A nanobody against Erythrobacteraceae thymidylate synthase

The starting design was a 121-residue nanobody (VHH) that lay against its target, thymidylate synthase from Erythrobacteraceae, mainly through its CDR3 loop. No binding was measured, and every structure and effect described here was computed.

Target sequence: MDSETVIARNEDIVAREVGGETVLLDLQGGTYYGLNEVGGRIWAMLETDSHSIAAICDVLETEFDAARGELEADVKALTADLKENGLVSLTG

Starting design: QVQLVESGGGLVQAGGSLRLSCAASGFTDPVWRMEWYRQAPGKEREGLSYADSNGHGTRYADSVKGRFTISRDNAKNTVYLQMNSLKPEDTAVYYCNVRTRLNPYLSKQYWGQGTQVTVSA

Modelled complex:
Amino acid sequence: MDSETVIARNEDIVAREVGGETVLLDLQGGTYYGLNEVGGRIWAMLETDSHSIAAICDVLETEFDAARGELEADVKALTADLKENGLVSLTG
Amino acid sequence: QVQLVESGGGLVQAGGSLRLSCAASGFTDPVWRMEWYRQAPGKEREGLSYADSNGHGTRYADSVKGRFTISRDNAKNTVYLQMNSLKPEDTAVYYCNVRTRLNPYLSKQYWGQGTQVTVSA
């Protein structure tokens, strides 16, 4: 997985915002997940389109006070966990 | 396989006390937070209290503050809810919720089956 990897939401995941957290429900597994502000922003970006990790980091770099290298590492780690738990699909 | 086993519910007269337990097992990720919720008939599920993994942070809903106390036994991976000065409006199904942290941005949540608490006038 590298910064050119493209991320898309899986179709059977329902999301709603609760108390500043994005709560995800995996309808197939019945499992709940929580995303903080940054994770929720990433999830929101995927609502209508897939995006590469690089494109996601481009946006986050303008919206959050974080070094680009840190953002890329964090987004890659988050993406790996999202894929492992069946919340997203990866291409590239 | 993750398991949450709630116990301690029942019927009690107003002014009485109950102690709920939730025993958690089978987690492969670090448990980050253990919480209690309740849901009365026809109402939305209400968060009551939680305890953070470091054991120092607790929070209570205004409706139960001063009457309910959350505690954790990390050795047994068990959370308790001590409920004192119970009122009929505390009648509800009480749920345990456990959150594990997958990374700083993502958590996973597990719910128990619930235990009924009924407070008679």

Numbering is sequential along each chain, with no antibody scheme. The backbones of binder Tyr105, Ser107 and Gln109 hydrogen-bonded to those of target Asn36, Gly34 and Tyr32, along a strand and the adjoining loop. Binder Asn103, Tyr105 and Leu106 also met a neighbouring target helix. Each mutant was built on, and compared with, the baseline, meaning the best design so far. All mutations were in the binder's CDR3.

With p.Asn103Val, the binder was predicted to bind far worse. Asn103 had rested on target Leu78 and hydrogen-bonded to target Asp81. The mutant had no reliable pose, but valine's inability to form that bond is a plausible cause.

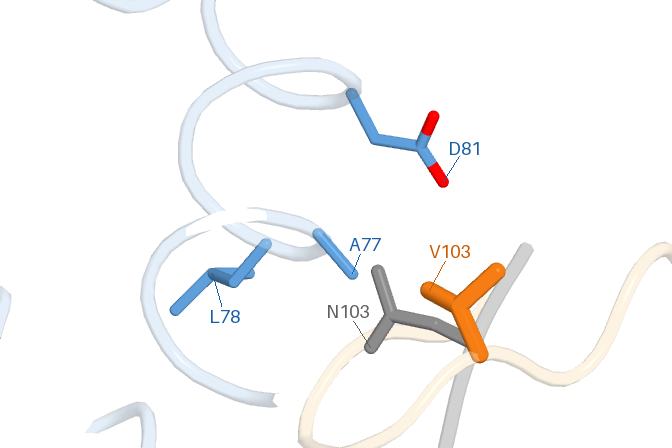
The p.Asn103Val mutation beside target Ala77, Leu78 and Asp81, with the old side chain gray, the new one orange and target residues blue. Throughout, dashed lines are the polar contacts of just the one model drawn; the discussion ignores those that don't recur across predictions.

The p.Leu106His mutation sharply weakened predicted affinity. Leu106 had nestled between strand and helix, against target Tyr33, Leu35, Leu78, Asp81 and Leu82. The mutant could not be placed with confidence, and a polar ring probably suited this largely hydrophobic pocket poorly.

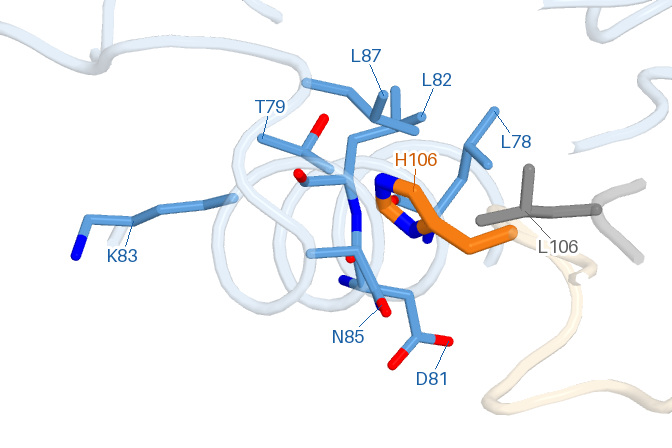
The p.Leu106His mutant laid onto the earlier design's pose, near target Leu78, Asp81, Leu82 and Asn85.

Given p.Leu106Val, affinity was expected to fall steeply, and the binding geometry was uncertain. Valine is hydrophobic but shorter than leucine and branched nearer the backbone, so it may not have reached the target's leucines.

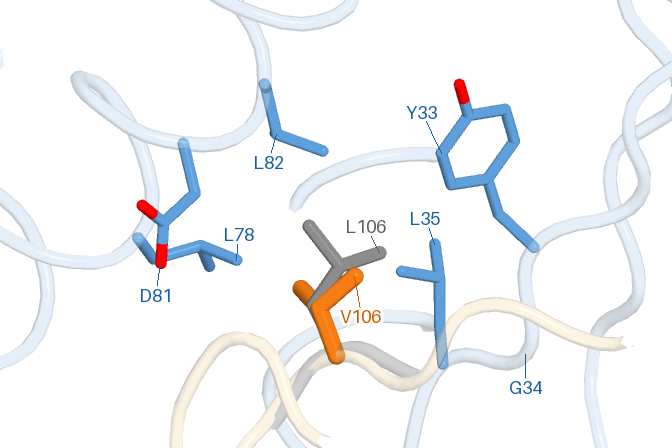
The p.Leu106Val mutation among target Tyr33, Leu35, Leu78 and Leu82.

In terms of predicted binding, p.Lys108Ser was a step backward from the baseline. Lys108 had lain across target Thr31 and Tyr33 and hydrogen-bonded to target Asn85. No dependable pose emerged, though serine is presumably too short to cover that surface.

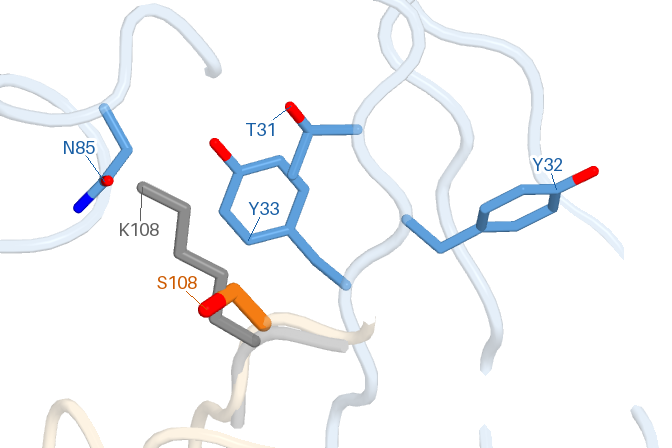
The p.Lys108Ser mutation near target Thr31, Tyr33 and Asn85.

In the p.Leu106Phe mutant, the modelled interaction was weakened, and its position on the target was unsettled. Phenylalanine kept the site hydrophobic, but its broad, flat ring may have fitted less well than leucine's branched tip.

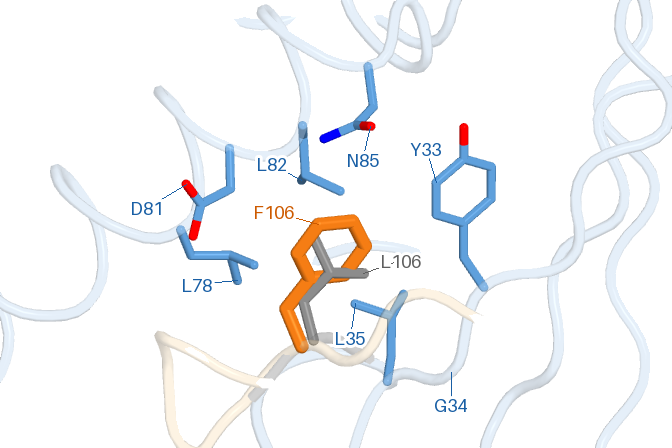
The p.Leu106Phe mutation among target Tyr33, Leu35, Leu78 and Leu82.

The p.Lys108Phe change greatly decreased the binder's computed affinity. Without a trustworthy pose, one can only infer that a rigid, uncharged ring was a poor substitute for the flexible lysine over target Thr31 and Tyr33.

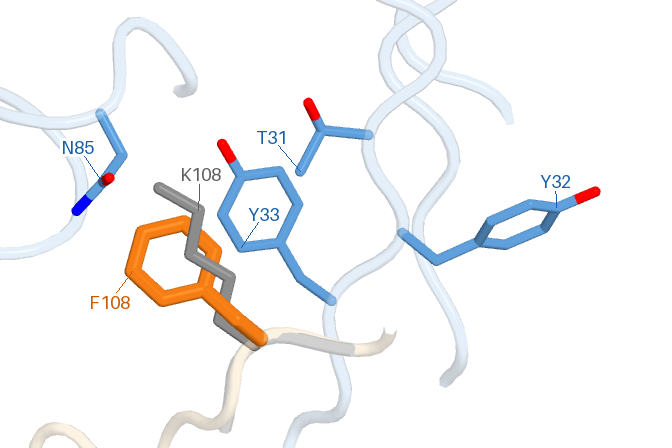
The p.Lys108Phe mutation near target Thr31, Tyr33 and Asn85.

As for p.Leu102Lys, the binder was predicted to bind about as well as before. Leu102 had touched target Tyr33, whereas lysine formed salt bridges with target Asp81 and Glu84, and binder Asn103 lost its contact with target Leu78. The new charge pairs may simply have offset the lost packing. The baseline kept Leu102.

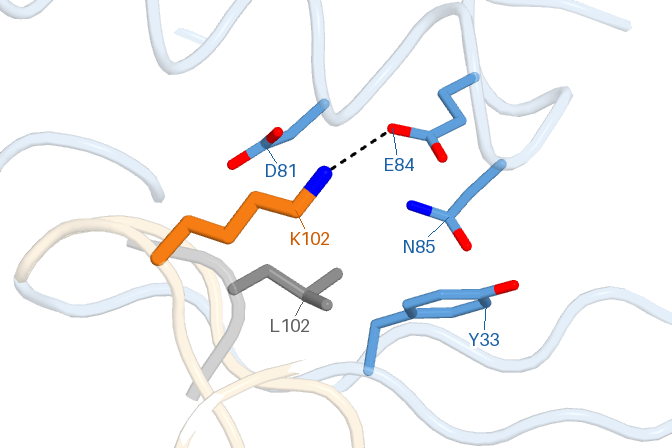
The p.Leu102Lys mutation with target Tyr33, Asp81 and Glu84.

The p.Leu106Asn mutation severely reduced predicted affinity and left no credible pose. Asparagine resembles leucine in outline, but its amide would probably have given up water for few bonding partners among the target's leucines.

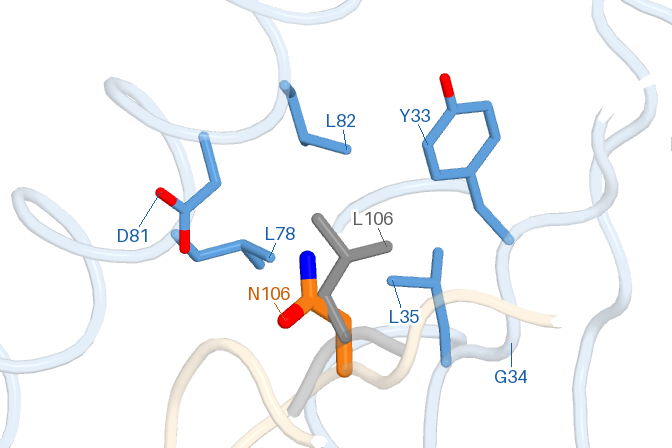
The p.Leu106Asn mutation among target Tyr33, Leu35, Leu78 and Leu82.

With p.Leu106Gln, affinity was expected to decrease, and the pose was again doubtful. Glutamine's extra methylene may have preserved more hydrophobic contact than asparagine could, but it still brought a polar tip to the pocket.

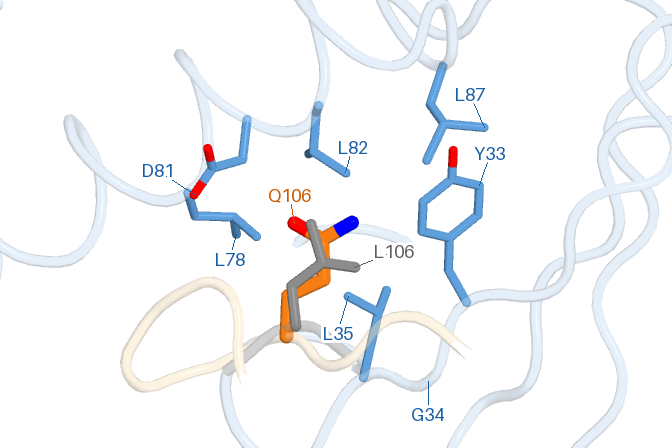
The p.Leu106Gln mutation among target Tyr33, Leu35, Leu78 and Leu82.

For predicted binding, p.Pro104Arg was an improvement over the baseline. Pro104 had offered only a backbone hydrogen bond to target Asn36. Arginine kept it, lay against target Asp74 and formed salt bridges with Asp74 and Glu70 on the target helix. Binder Tyr105 lost its hydrogen bond to Asp74 but gained contact with target Ile42. A side chain able to engage this acidic patch probably helped, as may the removal of proline's backbone constraint. The mutant became the baseline.

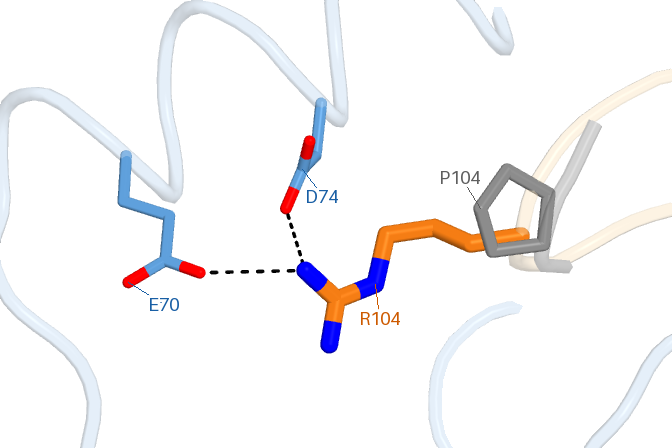
The p.Pro104Arg mutation with target Glu70 and Asp74.

In the p.Gln109Met mutant, the modelled interaction was strengthened. Methionine retained glutamine's backbone bond and packing with target Tyr32 and also reached target Tyr33, suggesting that a nonpolar chain suited this aromatic stretch. Elsewhere, binder framework residue Glu44 gained a salt bridge with target Arg16, while binder Lys108 lost its bond to target Asn85. Met109 was carried forward alongside Arg104.

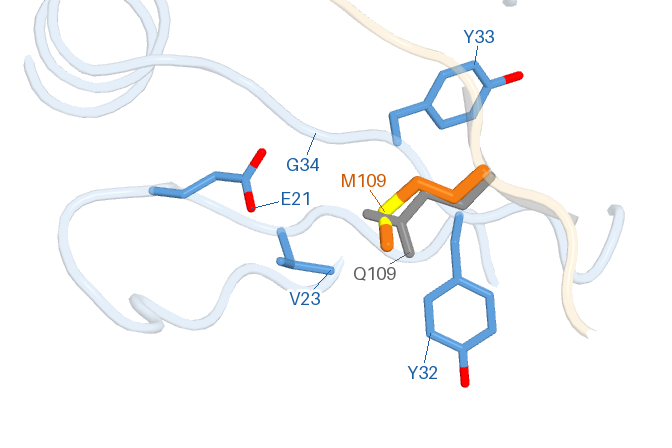
The p.Gln109Met mutation with target Val23, Tyr32 and Tyr33.

The p.Asn103Arg change drastically lowered computed affinity, and no convincing pose was found. Arginine could in principle pair with target Asp81, but it may have been too long for the spot beside target Leu78. Together with the valine result, this suggested a need for a compact polar group.

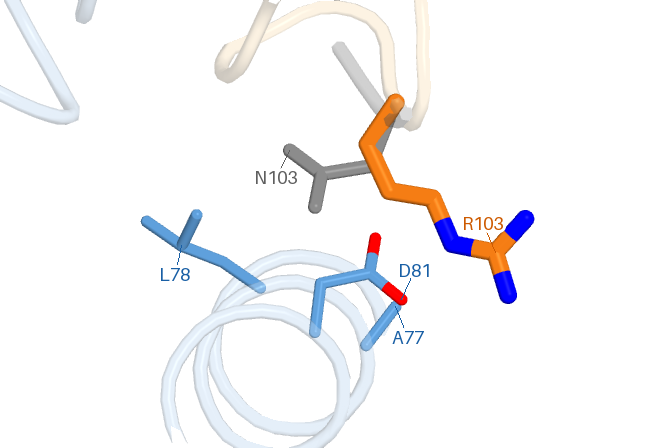
The p.Asn103Arg mutation beside target Ala77, Leu78 and Asp81.

With p.Ser107Asn, the binder was predicted to bind better. In the baseline, Ser107 bonded to the backbone of target Gly34 through both its main chain and its side chain. Asparagine kept these bonds, settled against Gly34 and added a hydrogen bond to target Glu21, while binder Met109 gained contact with target Val23. The longer amide apparently bridged to a partner that serine had not reached. Asn107 joined the baseline.

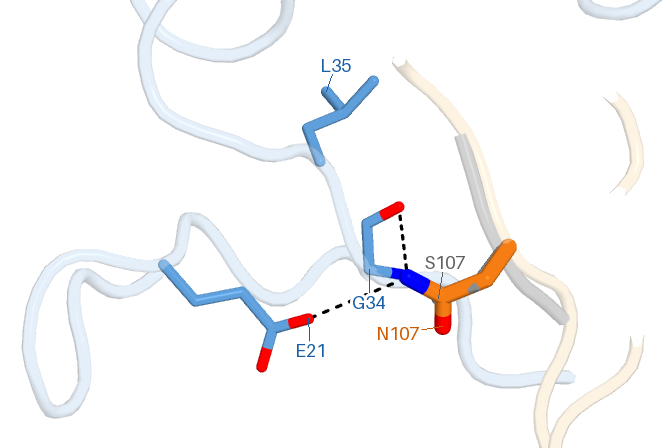
The p.Ser107Asn mutation with target Glu21, Gly34 and Leu35.

The p.Lys108Met mutation weakened predicted affinity. Methionine lay on target Thr31 and Tyr33 just as lysine had. Binder Leu102 regained contact with Tyr33, and binder Tyr105 recovered its bond to target Asp74 but left target Ile42. These shifts did not clearly explain the loss, although lysine's positive charge may have mattered on this acidic target.

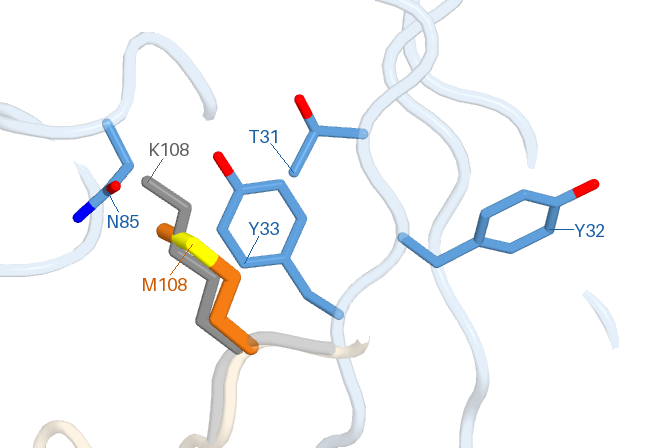
The p.Lys108Met mutation near target Thr31, Tyr33 and Asn85.

Given p.Lys108Trp, affinity was expected to drop sharply. Tryptophan kept the contact with target Tyr33 and hydrogen-bonded to target Asn85, but lost target Thr31. Binder Asn103, Arg104 and Tyr105 lost packing against target Leu78, Asp74 and Gly39, respectively. New contacts from binder Leu102, Tyr105 and Met109 evidently did not compensate, and the bulky ring may have nudged the loop out of place.

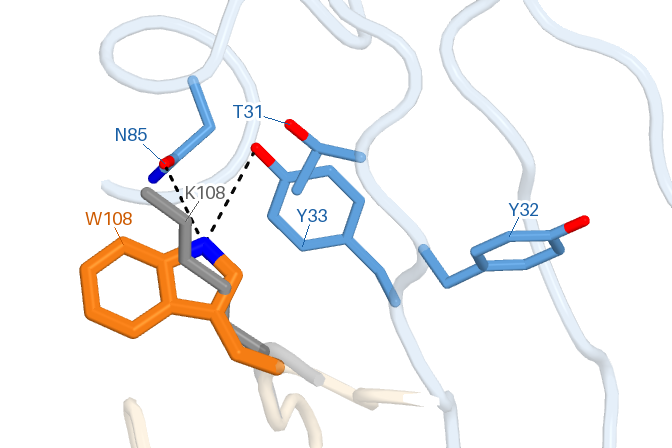
The p.Lys108Trp mutation near target Thr31, Tyr33 and Asn85.

In predicted binding, p.Arg104Asn was neither a gain nor a loss. Asparagine kept the backbone bond to target Asn36 and the packing on target Asp74, but replaced the salt bridges with a hydrogen bond to Asp74. Binder Asn103 also picked up target Ala77. This suggested that the earlier gain over proline did not require a positive charge. The baseline kept Arg104.

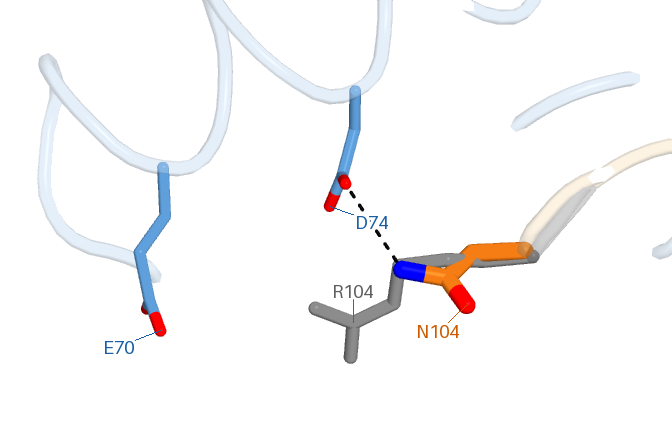
The p.Arg104Asn mutation with target Glu70 and Asp74.

The best design therefore carried p.Pro104Arg, p.Ser107Asn and p.Gln109Met. It was predicted to bind far better than the starting design, with a confidently modelled interface.

Final design: QVQLVESGGGLVQAGGSLRLSCAASGFTDPVWRMEWYRQAPGKEREGLSYADSNGHGTRYADSVKGRFTISRDNAKNTVYLQMNSLKPEDTAVYYCNVRTRLNRYLNKMYWGQGTQVTVSA

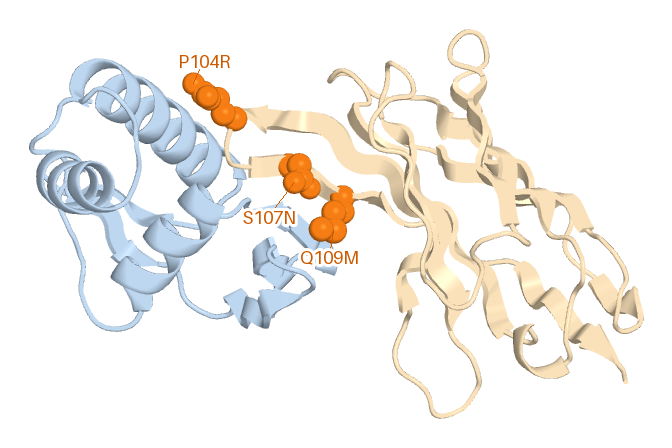
The whole final complex, with the target pale blue, the binder pale orange and the side chains that differ from the start as orange spheres.

Overall, the predictions favored a CDR3 that pairs its backbone with target Tyr32, Gly34 and Asn36 while filling the pocket between strand and helix. Binder position 106 needed leucine, as the smaller, aromatic and polar replacements all fared worse. Position 103 favored a compact hydrogen-bonding asparagine beside target Asp81, and position 108 a long, flexible, charged lysine over target Thr31 and Tyr33. Binder Tyr105, Arg99, Glu44 and Trp111 also made contacts but were never varied.

The predicted gains came from a polar side chain at binder position 104 facing target Asp74, an amide at 107 reaching target Glu21, and a flexible nonpolar chain at 109 against target Val23, Tyr32 and Tyr33. Position 102 accepted either leucine or lysine. The predictions argued against replacing binder Asn103 or Leu106, against rings at 108, and against assuming that an extra salt bridge means tighter binding.